A glutamate sits in the middle of this binding site, on a helix of a VapC family toxin from a type II toxin-antitoxin system of Plasticicumulans sp. The binder, a nanobody, surrounds it with hydrogen bond donors and nonpolar side chains. All structures and binding effects here are inferred by computation, not observed in experiments.

The target: MIVVDAGALAAVLFLEAGYEPTLARIGEAPLCAPTLLPYELTNIRIVKERRQPSLAAALALQFDAFLRLDIDYVTPFQPEVAALARRYAVTAYDAAYLWLALTRSLPLVTIDSRLHTAWQQATAPHPS

The starting nanobody: EVQLVESGGGLVQAGGSLRLSCVASGIDIRDDTLAWYRQPPGNERDWVATISPDEIGYADSVKGRFTVSRDNAKNTLYLQMNSLEPEDTATYYCWDVENVIWGQGTLVTVSS

The predicted pose of the binder on its target:
Amino acid sequence: MIVVDAGALAAVLFLEAGYEPTLARIGEAPLCAPTLLPYELTNIRIVKERRQPSLAAALALQFDAFLRLDIDYVTPFQPEVAALARRYAVTAYDAAYLWLALTRSLPLVTIDSRLHTAWQQATAPHPS
Amino acid sequence: EVQLVESGGGLVQAGGSLRLSCVASGIDIRDDTLAWYRQPPGNERDWVATISPDEIGYADSVKGRFTVSRDNAKNTLYLQMNSLEPEDTATYYCWDVENVIWGQGTLVTVSS
């Protein structure tokens, strides 16, 4: 099982340029995400439609495929999310993904550099 | 070394009580957000309780039965567990959220 963020999933679902390494990292692994993910993916779809209205039908089909995915959605505990957001200087939205990966000891798949950096810092070994 | 060490687990009959302790070494946990999580055999790690400087929260399954507290002078987190049920059987972990440090866990077994 892996934690996937909205940007990584959107890259694969909507076939964004350079998606292939992200698809390889996801593979056929079961997916886990915060309850925030569907709202973020909906927003990504709408932004893409506004930029290229001719893609609206294709984006709708790709979004339907997302809705059929069997994603394990988890509700984050907000005070812990807030603590992580402050500690790693990321948004609460990013911290929700960080929280889930840390509390379930799961790999985090992201293409967001701030979230990736936070993940590296949070999982770095503590000094002896 | 920086570590959290849980203790107080054991075998108890349903309806019984246990008190878990989590002692921090090599770090000061004052003003940190601290949590208890539990992992039932063969299952995912589940949230139990969190204590922050401003808030305390509990999972619905433990409200009214469990109490989280801390003693800053002893650098220690506690979980008082009352009215234990077989479904509370798990390995219990303490977590320092900001520092991302987990304890090694203490096993609680509740027999029917």
């Amino acid at each position: 099982m892996i934690v996937v963020d909205a940007g990584a999933l959107a890259a694969v679902l909507f076939l964004e340029a350079g998606y292939e390494p992200t698809l390889a990292r996801i593979g056929e692994a079961p997916l886990c995400a915060p309850t925030l993910l569907p709202y973020e993916l909906t927003n990504i779809r709408i932004v893409k439609e506004r930029r290229q209205p001719s893609l609206a039908a294709a984006l709708a089909l790709q979004f339907d495929a997302f809705l059929r995915l069997d994603i394990d959605y988890v509700t984050p505990f907000q005070p812990e999310v807030a603590a992580l957001a402050r500690r790693y200087a990321v948004t609460a939205y990013d911290a929700a993904y960080l929280w889930l990966a840390l509390t379930r000891s799961l790999p985090l798949v992201t293409i967001d550099s701030r979230l990736h950096t936070a993940w590296q810092q949070a999982t770095a070994p503590h000094p002896s | 070394e920086v570590q959290l060490v849980e203790s107080g687990g054991g075998l108890v009959q349903a309806g019984g009580s246990l008190r878990l302790s989590c002692v921090a070494s090599g770090i000061d946990i004052r003003d940190d957000t601290l949590a208890w999580y539990r992992q039932p055999p063969g299952n995912e790690r589940d949230w139990v309780a969190t204590i922050s400087p401003d808030e305390i929260g509990y999972a619905d399954s433990v409200k009214g039965r469990f109490t989280v507290s801390r003693d800053n002078a002893k650098n220690t987190l506690y979980l008082q567990m009352n009215s234990l049920e077989p479904e509370d059987t798990a390995t219990y972990y303490c977590w320092d959220v900001e520092n991302v440090i987990w304890g090694q866990g203490t096993l609680v077994t509740v027999s029917s």

Numbering runs sequentially along each chain rather than following an antibody scheme. The glutamate is target Glu80, and it starts out hydrogen-bonded to the nanobody's Tyr37, Trp47 and Thr50. The nanobody's third binding loop, CDR3, stretches from there to target His126. Each trial makes one replacement in the working design, the best nanobody so far.

## Trial 1: Leucine at 33

In CDR1, Thr33 rests against target Ala83. What does leucine in place of Thr33 do?

Result: Predicted affinity is lower, and the starting design stays. The variant has no reliable pose, so contacts cannot explain the loss, though leucine's forked tip may fit poorly here.

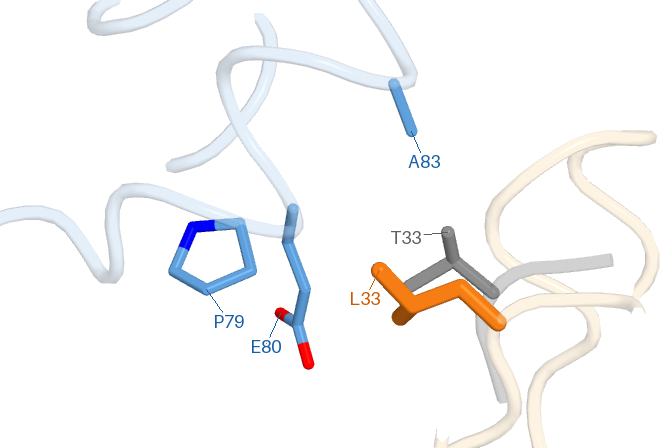
Leucine (orange) in place of Thr33 (gray), with target Pro79, Glu80 and Ala83 in blue. Here and below, any dashes link polar atoms that lie close in one sampled model; the text follows the consensus of the predictions, so the two can differ.

## Trial 2: Phenylalanine at 99

The binder's Asn99, in CDR3, has a backbone hydrogen bond with target His126. How does phenylalanine in place of Asn99 fare?

Result: It brings a predicted loss and is dropped. The bond survives and the ring meets target Arg87, but that contact apparently does not repay giving up a small polar residue.

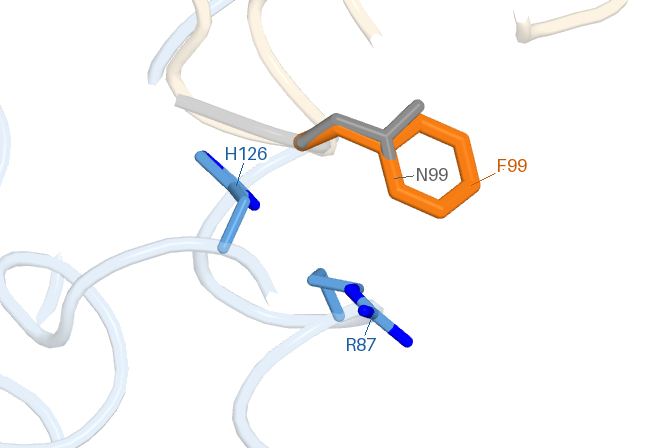
Phenylalanine in place of Asn99, with target Arg87 and His126.

## Trial 3: Aspartate at 98

Glu98 of CDR3 lies against target Ala83 and Arg87. What happens with the shorter aspartate in place of Glu98?

Result: Predicted affinity falls, so glutamate stays. Aspartate trades that packing for a backbone hydrogen bond with Arg87, and binder Val100 loses touch with target Ala122. The charge is unchanged, which suggests that reach matters.

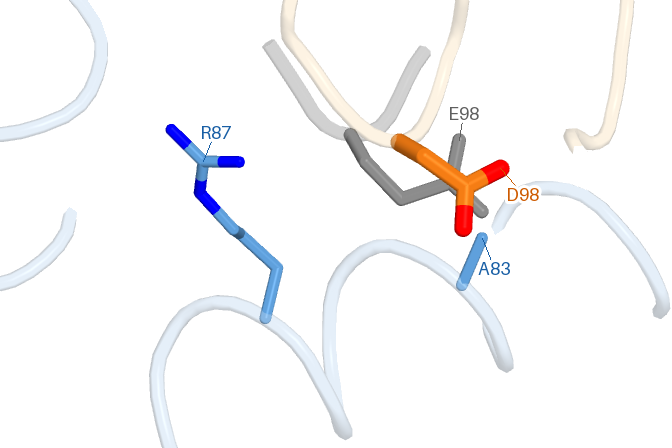
Aspartate in place of Glu98, with target Ala83 and Arg87.

## Trial 4: Phenylalanine at 101

Ile101 of CDR3 leans on target His126. Does that histidine prefer phenylalanine in place of Ile101?

Result: This is a predicted loss, and isoleucine remains. The ring still touches His126, but binder Tyr37 loses its hydrogen bond to target Trp99, perhaps because the added bulk shifts the nanobody.

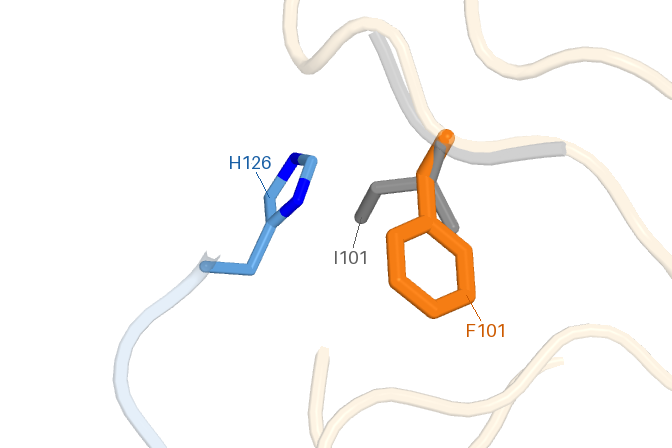
Phenylalanine in place of Ile101, beside target His126.

## Trial 5: Tyrosine at 97

In CDR3, Val97 nestles against target Glu80 and Leu84. What comes of tyrosine in place of Val97?

Result: Predicted affinity is much lower, and valine is kept. No dependable pose emerges. One plausible reading is that the space beside the helix cannot hold a ring.

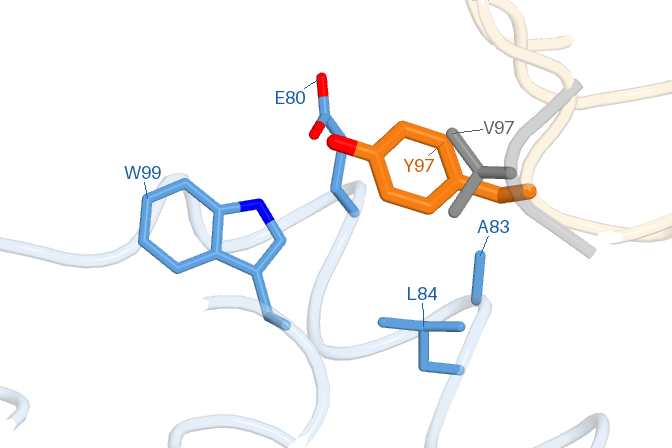
Tyrosine in place of Val97, laid onto the earlier design's pose, with target Glu80, Ala83, Leu84 and Trp99.

## Trial 6: Arginine at 33

The binder's Thr33 touches target Ala83, a helical turn from the acidic Glu80. How does arginine in place of Thr33 do?

Result: A large predicted loss rules it out. Its contacts are uncertain, but a bulky charged tip may be costly to bury beside the target's nonpolar Pro79 and Ala83.

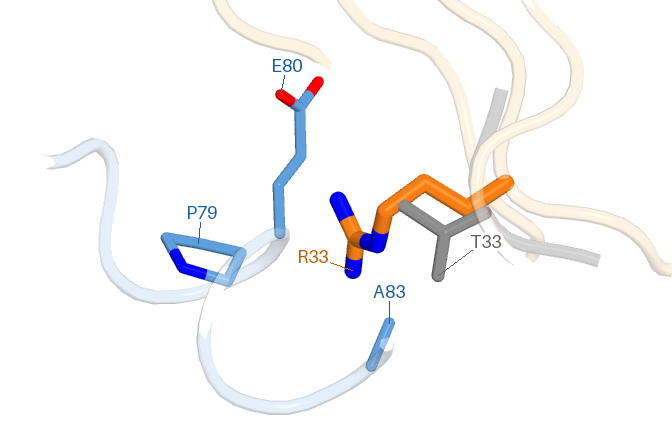
Arginine in place of Thr33, with target Pro79, Glu80 and Ala83.

## Trial 7: Tyrosine at 57

Gly57, in CDR2, only grazes target Phe77. What is the effect of tyrosine in place of Gly57?

Result: Predicted affinity is higher, and Tyr57 joins the working design. Its ring settles against target Phe77 and Pro79, although binder Trp47 loses its hydrogen bond to target Glu80. Aromatic rings pair well with both phenylalanine and proline, and covering this patch probably outweighs the lost bond.

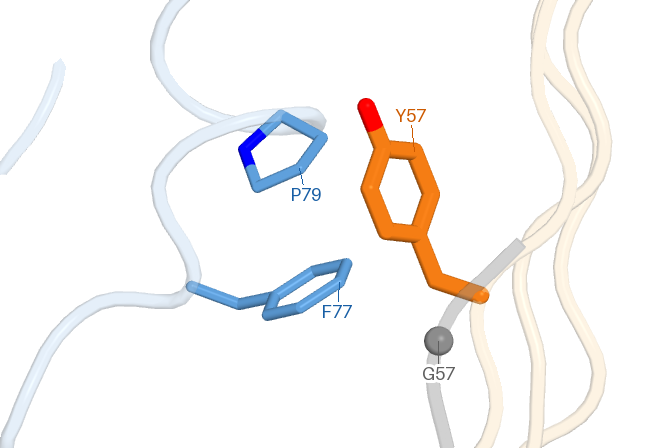
Tyrosine in place of Gly57, with target Phe77 and Pro79.

## Trial 8: Tryptophan at 100

In the new working design, Val100 of CDR3 sits among target Tyr88, Leu102 and Ala122, with a backbone hydrogen bond to His126. Does this hollow suit tryptophan in place of Val100?

Result: The predicted loss is large, and valine stays. The variant cannot be placed with confidence, but the double ring is probably too big.

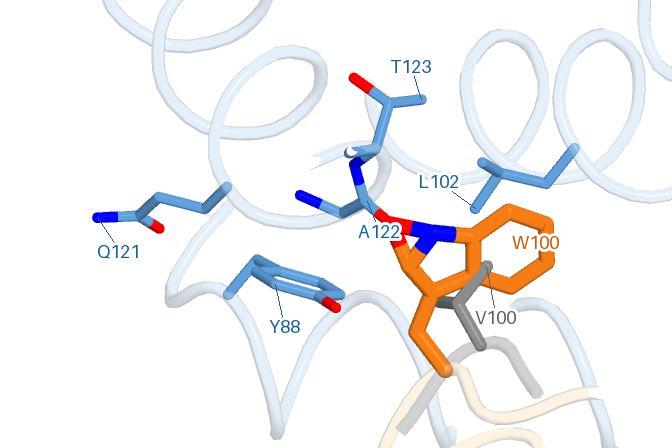
Tryptophan in place of Val100, with target Tyr88, Leu102, Gln121, Ala122 and Thr123.

## Trial 9: Threonine at 100

The binder's Val100 offers only hydrocarbon to target Tyr88, Leu102 and Ala122. What about the similarly shaped threonine in place of Val100?

Result: Predicted affinity drops steeply, and the replacement is discarded. There is no trustworthy pose to inspect. Threonine swaps a methyl for a hydroxyl, so the hollow seems to need nonpolar character as well as a matching size.

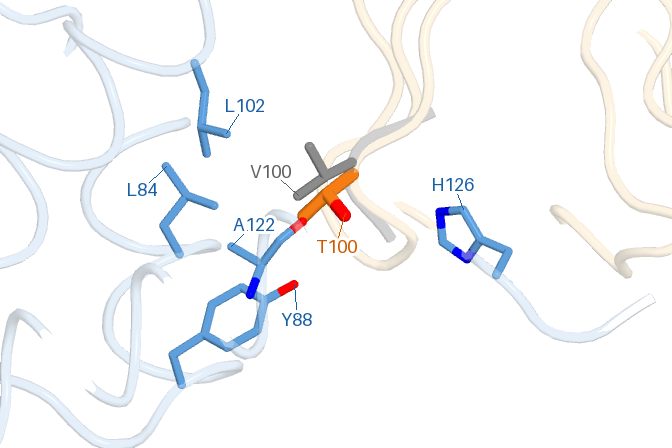
Threonine in place of Val100, laid onto the earlier design's pose, with target Leu84, Tyr88, Leu102, Ala122 and His126.

## Trial 10: Methionine at 57

The binder's Tyr57 covers target Phe77 and Pro79. How does flexible methionine in place of Tyr57 compare?

Result: It gives a large predicted loss, so tyrosine is retained. Methionine reaches Phe77 but not Pro79, suggesting that a broad, rigid ring is better at spanning them.

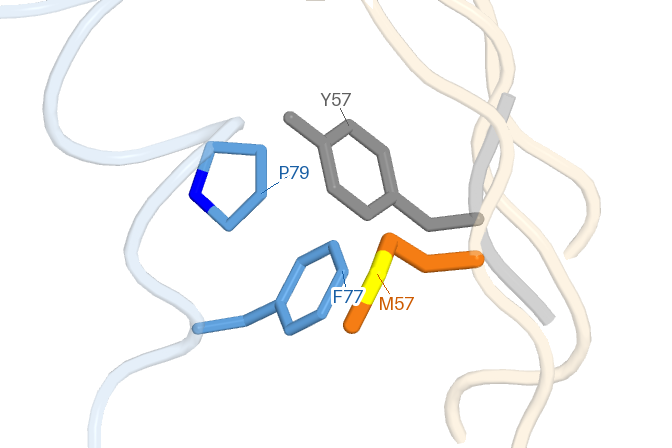
Methionine in place of Tyr57, with target Phe77 and Pro79.

## Trial 11: Phenylalanine at 99, alongside Tyr57

The binder's Asn99 still has its backbone hydrogen bond with target His126. With Tyr57 present, what does phenylalanine in place of Asn99 do?

Result: Predicted affinity is again lower, and asparagine stays. As before, the bond holds and the ring touches target Arg87. The change in CDR2 appears not to alter this position's preference.

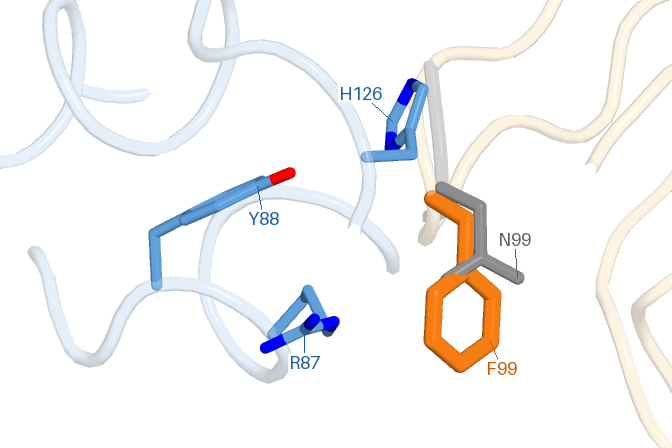
Phenylalanine in place of Asn99, with target Arg87, Tyr88 and His126.

## Trial 12: Tryptophan at 99

That backbone bond to target His126 is the only clear contact made by binder Asn99. What changes with tryptophan in place of Asn99?

Result: A predicted loss leaves the working design as it is. Tryptophan keeps the bond and lies against both Arg87 and His126 of the target, so the contacts alone do not explain the outcome.

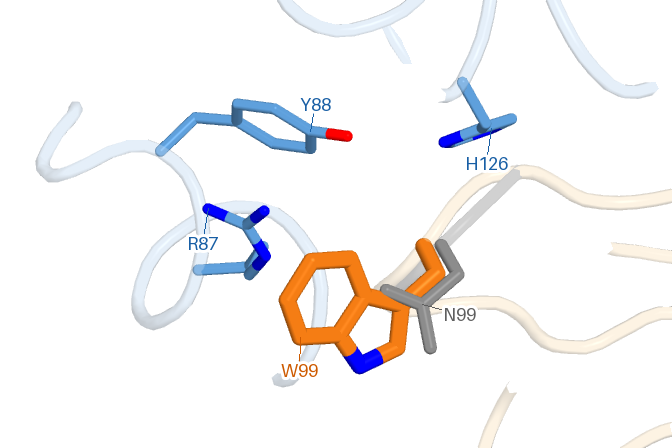
Tryptophan in place of Asn99, with target Arg87, Tyr88 and His126.

## Trial 13: Arginine at 98

The binder's Glu98 touches target Ala83 and Arg87, and now also has a backbone hydrogen bond with Tyr88. What follows from reversing its charge, with arginine in place of Glu98?

Result: Predicted affinity is far lower, and glutamate remains. The pose is unresolved, but repulsion from the positively charged Arg87 is a likely cause.

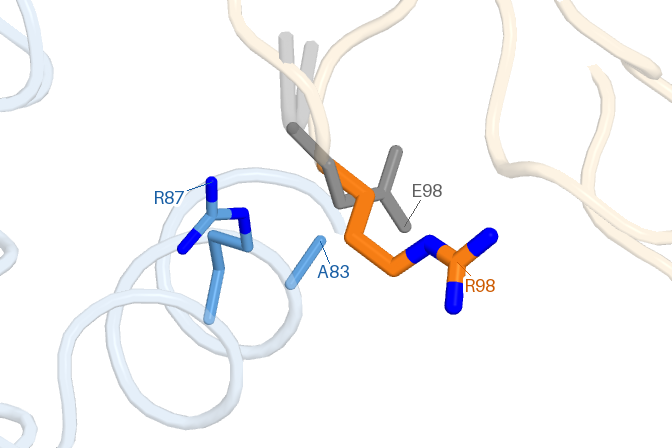
Arginine in place of Glu98, with target Ala83 and Arg87.

## Trial 14: Tyrosine at 99

The binder's polar Asn99 meets target His126 through a backbone hydrogen bond. How does a ring with a polar tip perform, with tyrosine in place of Asn99?

Result: The outcome is a predicted loss, and tyrosine is set aside. It preserves the bond and contacts target Arg87, like the other rings. Asparagine may better support the loop's turn.

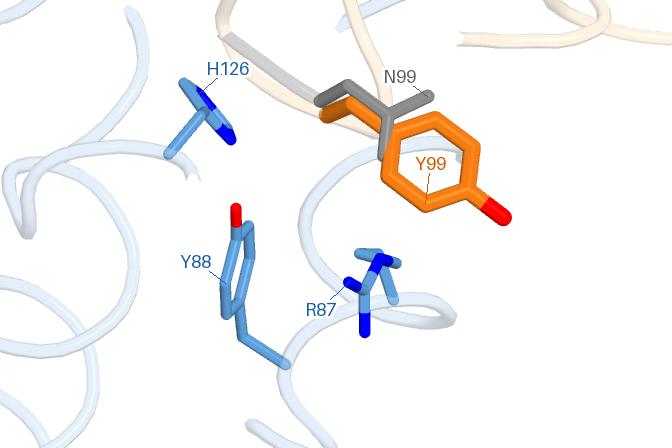
Tyrosine in place of Asn99, with target Arg87, Tyr88 and His126.

## Trial 15: Phenylalanine at 97

The binder's Val97 contacts target Glu80 and Leu84. What does a wholly nonpolar ring do here, with phenylalanine in place of Val97?

Result: Predicted affinity falls sharply, so valine stays. No reliable pose is found. Tyrosine behaves similarly, which points to ring bulk, rather than the hydroxyl, as the trouble.

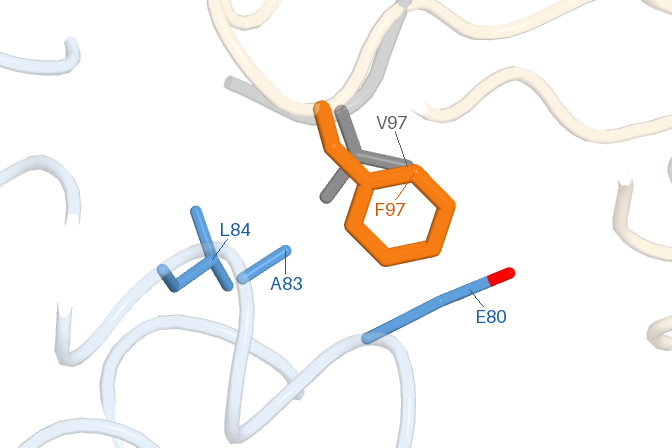
Phenylalanine in place of Val97, laid onto the earlier design's pose, with target Glu80, Ala83 and Leu84.

## Trial 16: Methionine at 33

The binder's Thr33 still rests on target Ala83. How does methionine in place of Thr33 fare?

Result: It brings a predicted gain, and Met33 enters the working design. Methionine keeps the Ala83 contact and extends to target Pro79 and Glu80. Unbranched and uncharged, it can probably follow the helix surface in a way that leucine and arginine cannot.

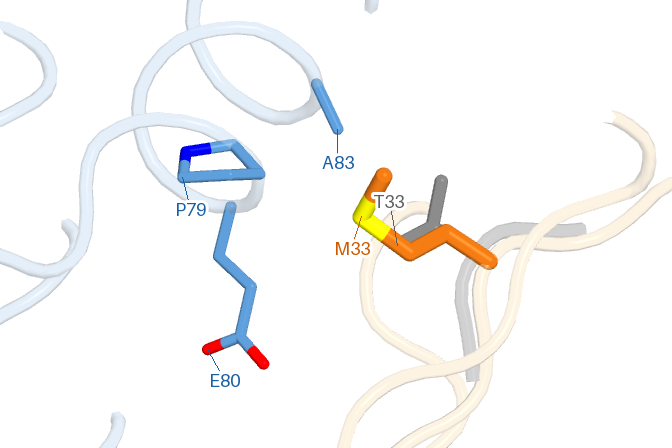
Methionine in place of Thr33, with target Pro79, Glu80 and Ala83.

## What this target wants

The best design overall carries tyrosine in place of Gly57 and methionine in place of Thr33. Its predicted affinity is much higher than the starting nanobody's, though the modelled interface is only moderately certain.

The final nanobody: EVQLVESGGGLVQAGGSLRLSCVASGIDIRDDMLAWYRQPPGNERDWVATISPDEIYYADSVKGRFTVSRDNAKNTLYLQMNSLEPEDTATYYCWDVENVIWGQGTLVTVSS

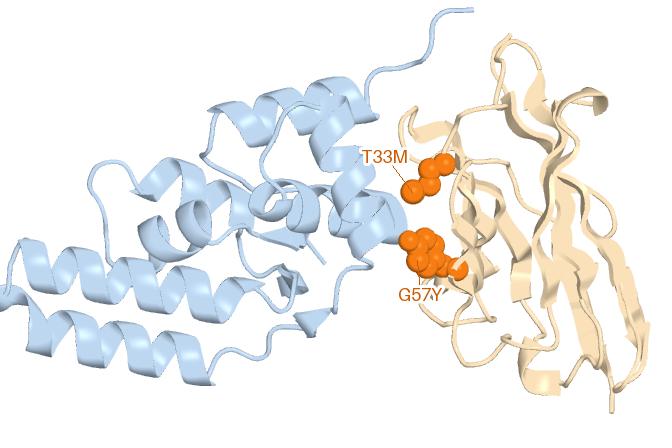
The final complex, with the target in pale blue, the binder in pale orange and the side chains that differ from the start, Met33 and Tyr57, as orange spheres.

The predictions favor fuller coverage of the target from Phe77 to Ala83. At binder position 57, that means an aromatic ring spanning target Phe77 and Pro79, rather than glycine or methionine. At position 33, it means a slender, flexible, neutral chain, rather than leucine or arginine.

In CDR3, they favor the original fit: compact, nonpolar valines at 97, against target Leu84, and at 100, among target Tyr88, Leu102 and Ala122. Position 98 appears to need glutamate's length and negative charge beside target Arg87, while Asn99 and Ile101 suit target His126.

The binder's Tyr37 and Thr50 still hydrogen-bond to target Glu80, and its Trp47, Trp95 and Trp102 cover neighboring surface. These residues form much of the modelled interface, but no trial tests them.

The predictions argue against aromatic rings at binder positions 97, 99, 100 and 101, a hydroxyl at 100, and a shorter or positive side chain at 98. As position 99 shows, touching more of the target does not by itself raise predicted affinity.